# Reshaping a Nanobody Loop on a Helical Face of ZapA

The surface covered by this binder is a mostly helical face of the target, with a nonpolar strip bordered by acidic side chains and a short loop at one end. The target is ZapA, a bacterial cell division protein, here from Alphaproteobacteria, and the binder is a nanobody. Structures and outcomes alike were computed, and nothing below was measured.

Target sequence: MAQVEIKINGRDYRIACEDGQETHLSNLATYLDEKVNELVEEVGQIGDTSLMVMAGLLITDELSDSREELKEARDDAARESQSAVDDTEERVATQIDAVSERVERLSAMLADG

Starting binder sequence: EVQLQASGGGLVQPGGSLRLSCAASGITSDFILWSWYRQAPGKQREVVATILGEDLTDYQDSVEGRFTISRDMAKNTVYLQMNSLKPEDTAVYFCNAFIFLRSPKSYWGQGTQVTVSS

Predicted complex (target, then binder):
């Protein structure tokens, strides 16, 4: 079990984590701290509770947008996959028809002679 | 168009009270930090009190316990009740609406003068 020290708006926190997770947690803290610093630049040092609520809403809003974009991309990919299957089925049907016509012609030729 | 109108300033003796009002129009976002700022002669503008939502408030240390920020959600109005006023509270007071989601933007009201003198 490891610990990492993170800093948000100048305040230190010691967080327990699994070995190997220290860099990940530090990166998350840096991202959160950047959002808080942006808010402080706009409105000043207005209190940690208000800043954390606002930063949380900003990050959750970004997450909501990213989830919608992902859903749209997955829906688009599913439609393209279905279109490719449909095209393949049409090509196979066309080839079957062409083979059937050749077999019919050959049958007619053999019956004549 | 977003517009903020602050009122309620005036001249008052030390120990007195004033209530500032800030009426807002043209705001269509639910995610707004409302603030009162003040600027004394020769000093930088500083935040005095903020409110997020209905009751998440913060105060500058020098006014905590004396000033109260509040909102009337139905009238889209923010108030600053200032009690136990001191000469050092003399300043021009400004209200601010900070819309912080999507395209963050700050809107300022015109100042209202508060003077505390014997």
């Amino acid at each position: 079990m490891a610990q990492v020290e993170i800093k948000i708006n100048g305040r230190d926190y010691r967080i327990a984590c699994e070995d190997g997770q220290e860099t990940h947690l530090s990166n998350l803290a840096t991202y959160l701290d950047e959002k808080v610093n942006e808010l402080v630049e706009e409105v000043g040092q207005i209190g940690d509770t208000s800043l954390m609520v606002m930063a949380g809403l900003l990050i959750t809003d970004e997450l909501s947008d990213s989830r919608e974009e992902l859903k749209e991309a997955r829906d688009d990919a599913a439609r393209e996959s279905q279109s490719a299957v449909d095209d393949t089925e049409e090509r196979v049907a066309t080839q079957i028809d062409a083979v059937s016509e050749r077999v019919e012609r050959l049958s007619a030729m053999l019956a004549d002679g | 168009e977003v517009q903020l109108q602050a009122s309620g300033g005036g001249l008052v003796q030390p120990g007195g009270s004033l209530r500032l009002s800030c009426a807002a129009s043209g705001i269509t976002s639910d995610f707004i930090l409302w603030s009162w700022y003040r600027q004394a002669p020769g000093k930088q503008r500083e935040v005095v009190a903020t409110i997020l939502g209905e009751d998440l408030t913060d105060y500058q240390d020098s006014v905590e316990g004396r000033f109260t920020i509040s909102r009337d959600m139905a009238k889209n109005t923010v108030y600053l009740q200032m009690n136990s006023l001191k000469p050092e509270d003399t300043a021009v007071y400004f209200c601010n609406a900070f819309i912080f989601l999507r395209s963050p933007k700050s809107y300022w009201g015109q100042g209202t003068q508060v003077t505390v003198s014997s």

Residues were numbered sequentially along each chain as shown, not by an antibody scheme. On the target, Leu39, Val43, Val53, Met54, Leu57 and Leu58 supplied most of the nonpolar surface, with Ile46 in the loop. Glu42, Asp61 and Asp65 supplied negative charge. In the starting model, the binder's Leu33 (CDR1) and Phe98 and Phe100 (CDR3) lay against the nonpolar strip, while Leu52 and Leu56 (CDR2) reached Val53. Arg102 (CDR3) faced the two aspartates. This design was the first running best.

## Trial 1: Leu101Tyr

Leu101 sat in CDR3 and rested against the target's Leu57 and Leu58. The substitution exchanged a purely nonpolar side chain for an aromatic one with a hydroxyl group.

By the model, the variant was about as likely to bind as the running best, which was kept. Tyr101 left both leucines and instead packed against Asp61 and hydrogen-bonded to it. Elsewhere, the binder's Leu52 gained contact with Met54, while Val47 lost Ile46. A polar contact gained for nonpolar contact lost may explain the even result.

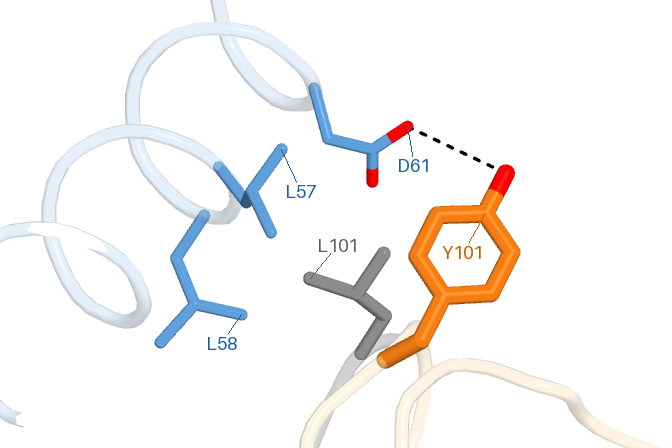
Leu101Tyr, with the old side chain in gray, the new one in orange and the target's Leu57, Leu58 and Asp61 in blue. Here and below, any dashes link polar atoms that lie close in one sampled model; the description keeps to bonds found in a majority of the models.

## Trial 2: Leu33Met

Leu33, in CDR1, packed against the target's Val43, Ile46 and Met54. The substitution kept the side chain nonpolar but made it longer and unbranched.

The model rated this variant far less likely to bind, and the running best stood. Met33 could not be placed with confidence, so its contacts do not explain the drop. Since polarity barely changed, side-chain shape may have mattered, though that is only a tentative inference.

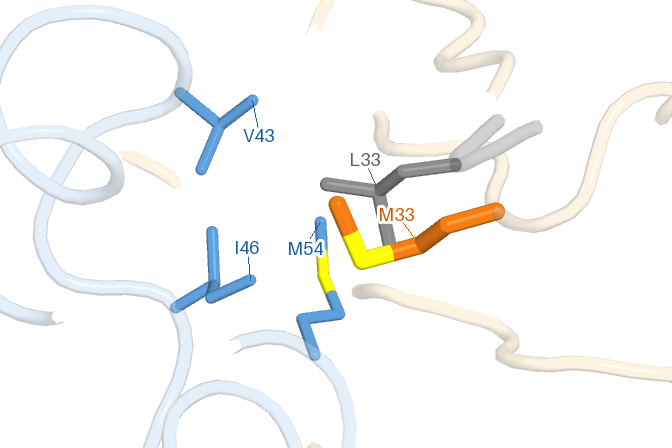
Leu33Met beside the target's Val43, Ile46 and Met54.

## Trial 3: Pro104Met

Pro104, near the end of CDR3, made no steady contact with the target. The substitution put a long, flexible, nonpolar side chain in its place.

This variant was more likely to bind, by the model, and became the running best. Met104 packed against Leu39, Glu42 and Leu58. The likely reason is that a longer nonpolar side chain could reach surface that the proline had left uncovered.

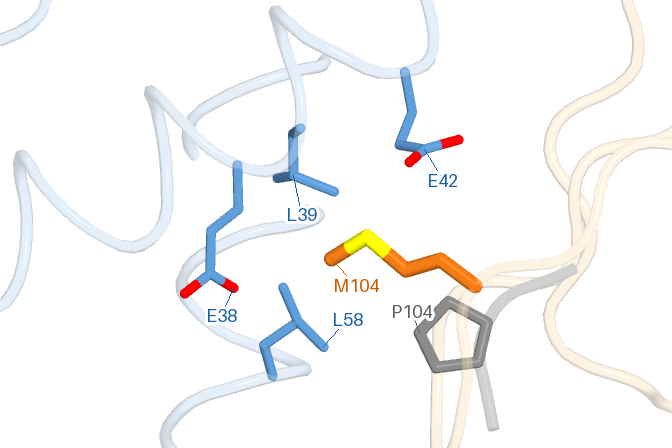
Pro104Met beside the target's Glu38, Leu39, Glu42 and Leu58.

## Trial 4: Arg102Lys

Arg102, in CDR3, formed salt bridges with the target's Asp61 and Asp65. The substitution kept the positive charge on a different side chain.

Again the variant was more likely to bind, by the model, and it replaced the running best. Lys102 held both salt bridges and also packed against Asp61. That extra contact may have helped, but with the charge pairing unchanged, the contacts explain the gain only in part.

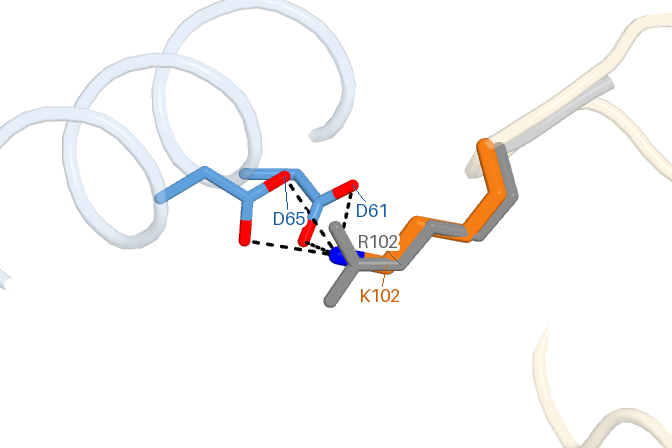
Arg102Lys beside the target's Asp61 and Asp65.

## Trial 5: Lys105Arg

Lys105, also in CDR3, had no steady contact with the target. The substitution exchanged one positively charged side chain for another.

The model saw next to no difference in how likely the two designs were to bind, and the running best was retained. Arg105 made no steady contact either. With the charge kept and no contact gained, a flat result is unsurprising.

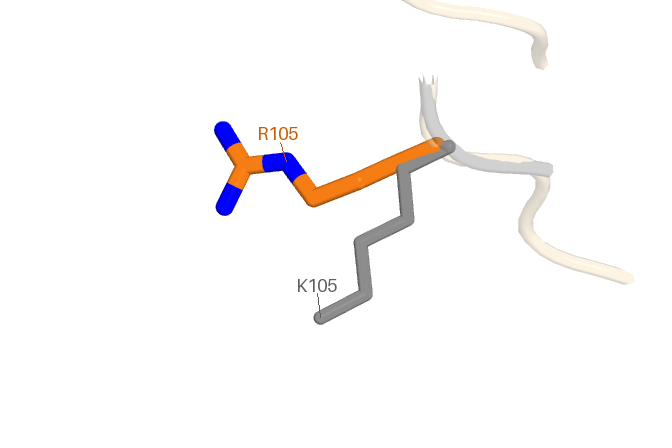
Lys105Arg, with no target residue close enough to be drawn.

## Trial 6: Lys102Tyr

This trial returned to position 102, where Lys102 now packed against Asp61 and formed salt bridges with Asp61 and Asp65. The substitution replaced its charged side chain with an uncharged aromatic one.

The variant was less likely to bind, by the model, so Lys102 stayed. Tyr102 made only marginal contact with Asp61, and Met104 lost its contact with Glu42. The loss of a positive charge opposite two acidic residues is the probable reason.

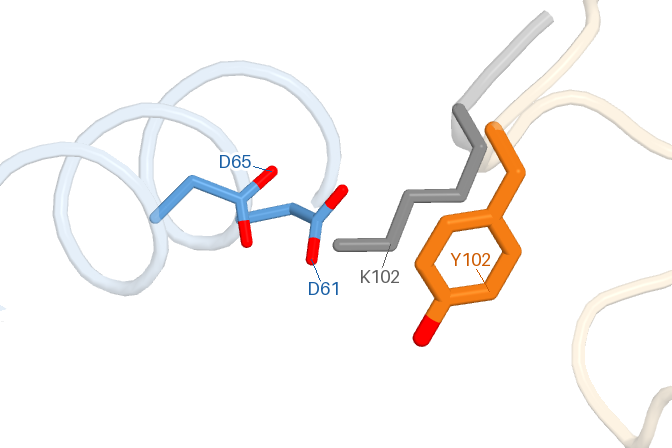
Lys102Tyr beside the target's Asp61 and Asp65.

## Trial 7: Ser103Gly/Ser106His

Both serines lay in CDR3, and neither made steady contact with the target. One substitution removed a side chain, while the other introduced a larger, polar, aromatic ring.

Together they made the design more likely to bind, by the model, and the pair was carried forward in the new running best. His106 hydrogen-bonded to both the side chain and the backbone of Glu42, whereas Gly103 still touched nothing steadily. Tyr37 lost its hydrogen bond to the backbone of Val43, and Met104 its contact with Glu42. The new polar contacts offer a plausible reason, but the two substitutions were not tested separately, so the gain belongs to the pair.

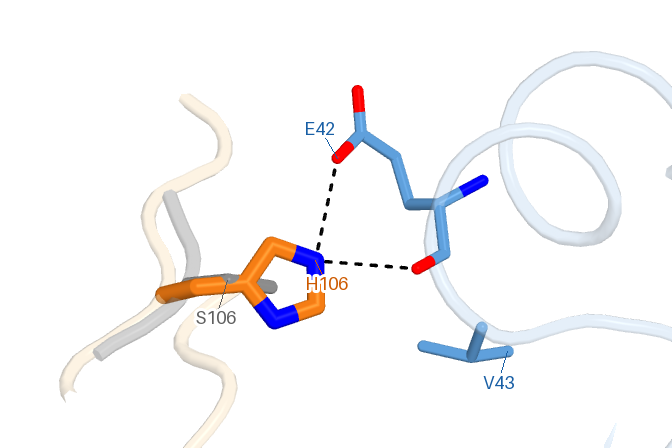
Ser106His, from the paired substitution, beside the target's Glu42 and Val43.

## Trial 8: Asp58Glu

Asp58, in CDR2, hydrogen-bonded to the target's Ser50. The substitution lengthened the side chain and preserved its negative charge.

Binding was about equally likely with either residue, by the model, and the running best was unchanged. Glu58 hydrogen-bonded to Ser50 and to its backbone, and packed against Ile46, Gly47 and Ser50. Those added contacts brought no predicted benefit, and the model gives no clear reason why.

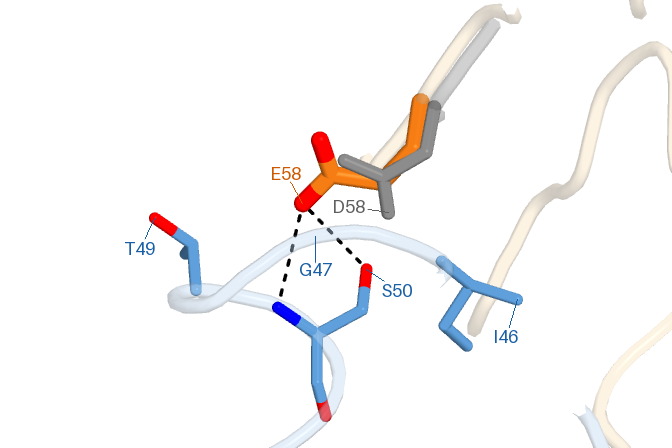
Asp58Glu beside the target's Ile46, Gly47, Thr49 and Ser50.

## Trial 9: Leu56Tyr

Leu56, in CDR2, packed against Thr49, Ser50 and Val53. The substitution brought in a bulkier aromatic side chain with a hydroxyl group.

By the model, this variant was less likely to bind than the running best, which kept its leucine. Tyr56 touched only Thr49. The lost contacts with Ser50 and Val53 are the probable reason, as the larger ring gained nothing in exchange.

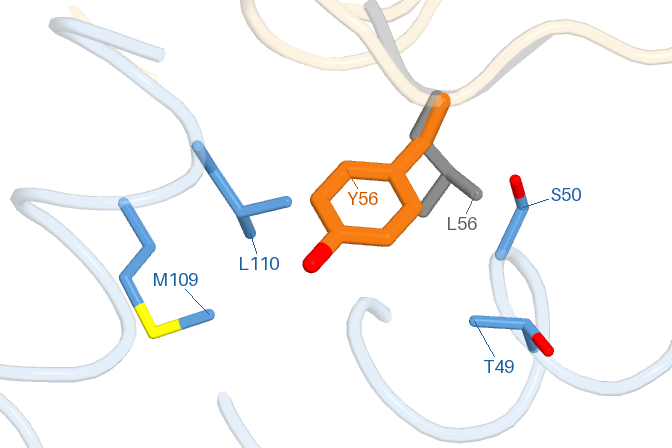
Leu56Tyr near the target's Thr49 and Ser50, with the old binder laid onto the new pose.

## Trial 10: Leu33Ile/Phe98Tyr

Leu33 packed against Val43, Ile46 and Met54, and its CDR3 neighbor on this surface, Phe98, against Glu42, Val43 and Met54. The first substitution moved the branch point of a nonpolar side chain, and the second added a hydroxyl group to an aromatic ring.

The double variant was far less likely to bind, by the model, and was not carried forward. Ile33 kept only Met54, and Tyr98 kept Glu42 and Val43 but lost Met54. Contacts also disappeared between Leu101 and Leu57, Lys102 and Asp61 (packing only), and Met104 and Leu39. This broad loss of contact probably accounts for the drop, but neither substitution can be blamed alone.

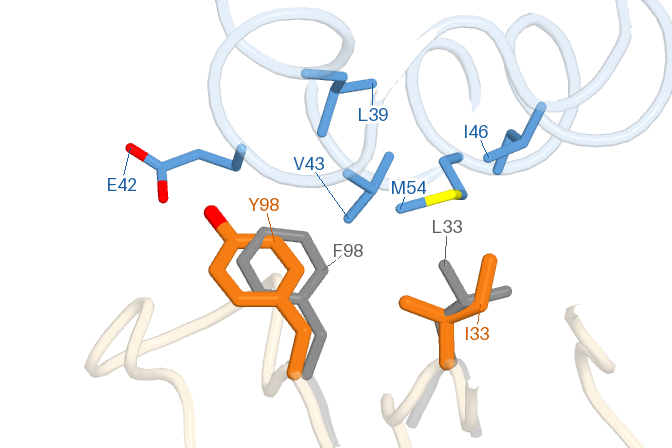
Leu33Ile/Phe98Tyr beside the target's Leu39, Glu42, Val43, Ile46 and Met54.

## Trial 11: Leu33Tyr/Phe98Trp

The same two positions were changed again, starting from the same contacts with Glu42, Val43, Ile46 and Met54. This time both received larger aromatic side chains.

Here too the model judged binding far less likely, and the running best remained in place. Neither Tyr33 nor Trp98 could be placed with confidence. Added bulk at two neighboring sites may have been hard to accommodate, but no reliable contacts exist to test that idea or to separate the two effects.

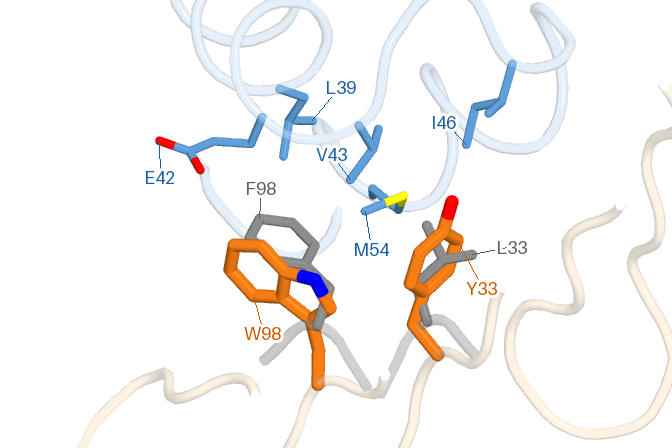
Leu33Tyr/Phe98Trp near the target's Leu39, Glu42, Val43, Ile46 and Met54, with the variant laid onto the earlier design's pose.

## Trial 12: Phe98Trp/Leu101Phe

Phe98 packed against Glu42, Val43 and Met54, while Leu101 covered Leu57, Leu58 and Asp61. Both substitutions enlarged the side chain and left it largely nonpolar.

The outcome was a design far less likely to bind, by the model, so both original residues were kept. The binder shifted on the target. Trp98 touched Leu39, Val43 and Met54, but Phe101 had no steady contact. Tyr37 regained its hydrogen bond to the backbone of Val43 and packed on that residue, while Leu33 lost Val43, Leu56 lost Val53 and Asp58 lost its hydrogen bond to Ser50. The larger side chains may not have fitted the original arrangement, though their effects cannot be separated.

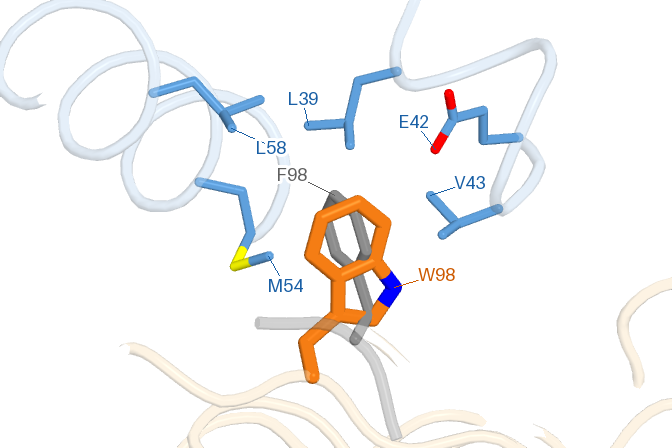
Phe98Trp, from the paired substitution, near the target's Leu39, Glu42, Val43, Met54 and Leu58, with the old binder laid onto the new pose.

## Trial 13: Thr50Phe

Thr50, in CDR2, packed against the target's Ile46. The substitution replaced a small side chain with a large aromatic one.

The larger residue left the design less likely to bind, by the model, and Thr50 was kept. Phe50 still packed against Ile46 but reached no other target residue. Meanwhile Leu56 lost Thr49, and Asp58 lost its hydrogen bond to Ser50. The added bulk may have disturbed these CDR2 neighbors.

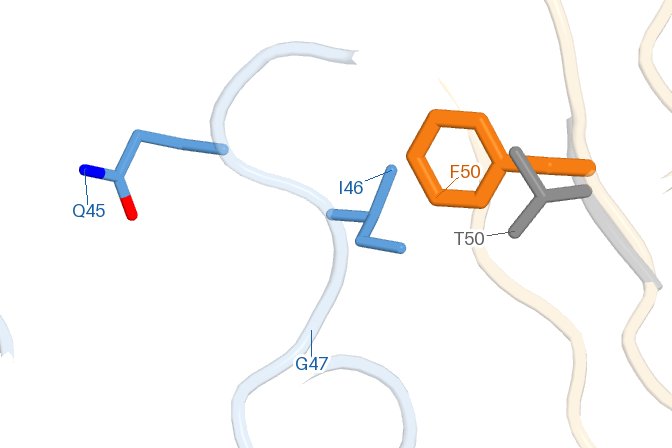
Thr50Phe beside the target's Gln45, Ile46 and Gly47.

## Trial 14: Phe31Ile/Phe100Ser

Phe31, in CDR1, made only slight contact with Leu57, whereas Phe100, in CDR3, packed against Met54 and Leu57. The first substitution replaced an aromatic side chain with a smaller nonpolar one, and the second put a small polar residue in place of the other ring.

The model considered this pair far less likely to bind, and the running best was unaltered. Neither new residue made steady contact. Tyr37 gained packing and a backbone hydrogen bond at Val43, and Val47 gained Gln45, but Leu33 lost Val43 and Ile46, and Leu56 lost Val53. Serine's small, polar side chain is poorly suited to replacing phenylalanine on a nonpolar surface, a likely contributor, although the pair was tested only together.

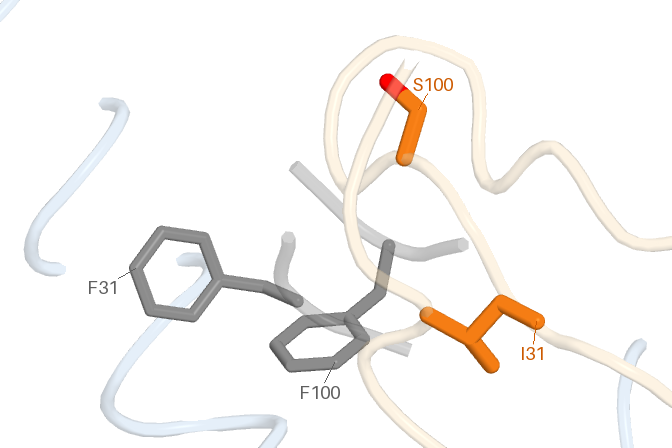
Phe31Ile/Phe100Ser, with the old binder laid onto the new pose and no target residue close enough to be drawn.

## Trial 15: His106Asn

His106 hydrogen-bonded to the side chain and backbone of Glu42. The substitution replaced it with a smaller polar residue that lacks the ring.

With asparagine, the design was less likely to bind, by the model, and His106 remained. Asn106 kept a hydrogen bond to Glu42 but lost the one to its backbone. Tyr37 regained its bond to the backbone of Val43, while Leu56 lost Thr49. The reduced polar contact with Glu42 is a reasonable explanation.

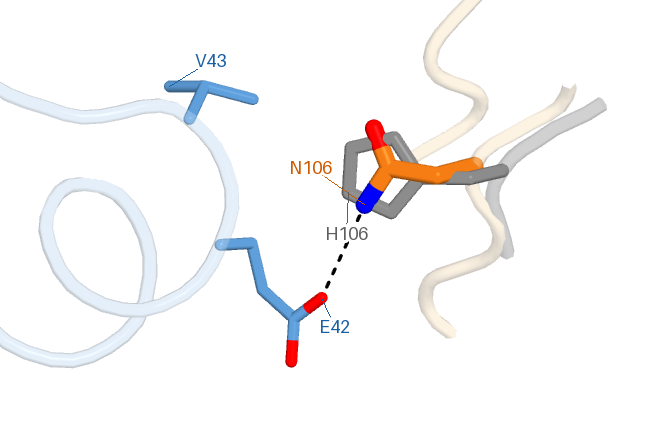
His106Asn beside the target's Glu42 and Val43.

## Trial 16: Leu33Tyr/Leu56Arg

Leu33 packed against Val43, Ile46 and Met54, and Leu56 against Thr49, Ser50 and Val53. The substitutions placed a larger aromatic residue at the first position and a long, positively charged one at the second.

This combination was far less likely to bind, by the model, and was set aside. Tyr33 kept all three of its predecessor's contacts, but Arg56 kept only Thr49. Replacing a nonpolar side chain with a charged one near Val53 may have contributed, yet the contacts do not fully explain so large a drop or divide it between the two changes.

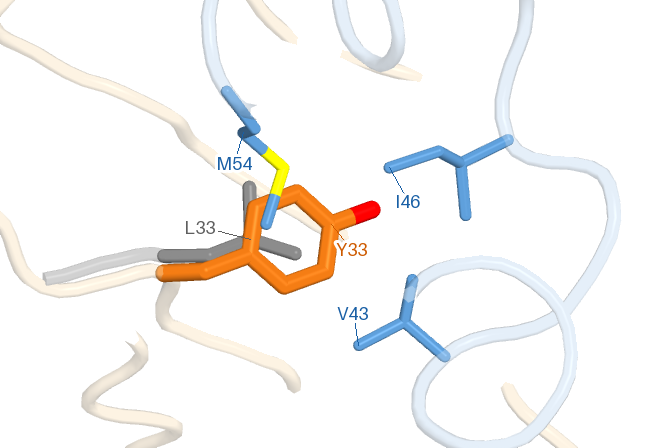
Leu33Tyr, from the paired substitution, beside the target's Val43, Ile46 and Met54.

## The final design

The overall best was the running best established in Trial 7. It differed from the starting binder by Arg102Lys, Ser103Gly, Pro104Met and Ser106His, all in CDR3, and was far more likely to bind than the start, by the model. Its predicted interface carried moderate confidence.

Final binder sequence: EVQLQASGGGLVQPGGSLRLSCAASGITSDFILWSWYRQAPGKQREVVATILGEDLTDYQDSVEGRFTISRDMAKNTVYLQMNSLKPEDTAVYFCNAFIFLKGMKHYWGQGTQVTVSS

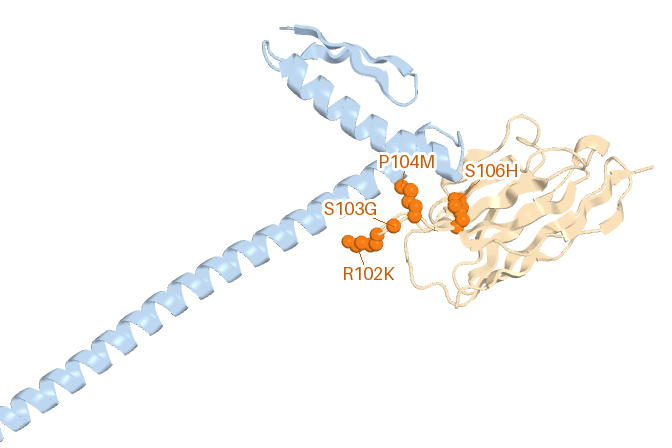
The whole final complex, with the target in pale blue, the binder in pale orange and the side chains that differ from the start as orange spheres.

## What this target wants from a binder

The predictions favored a nonpolar center with matched polar contacts around it. At position 33, leucine suited the surface formed by Val43, Ile46 and Met54. Methionine alone was far less favorable, and isoleucine and tyrosine appeared only in unfavorable pairs. Phenylalanine was favored at 98 and 100, but every alternative there was also tested in a pair, so how strictly each ring is required remains uncertain.

At 56, the predictions favored leucine against Thr49, Ser50 and Val53. Tyrosine was less favorable alone, and arginine was tested only alongside another change. Position 50 favored a small threonine over a bulky phenylalanine. Position 101 tolerated either leucine or tyrosine, while phenylalanine there was tested only in a pair.

Opposite Asp61 and Asp65, position 102 favored a positive charge, with lysine ahead of arginine and uncharged tyrosine behind lysine. Position 104 favored methionine over proline, consistent with added nonpolar reach. Position 106 favored histidine over asparagine beside Glu42, but its advantage over serine was seen only together with Ser103Gly. Aspartate and glutamate were about equal at 58, as were lysine and arginine at 105.

The predictions therefore advise against removing the positive charge at 102, adding bulk at 50, or replacing Leu33 merely because another residue is also nonpolar. They also caution against judging a substitution by its contacts alone: Glu58 gained contacts without a predicted benefit, and Tyr33 kept its contacts in a design that fared far worse.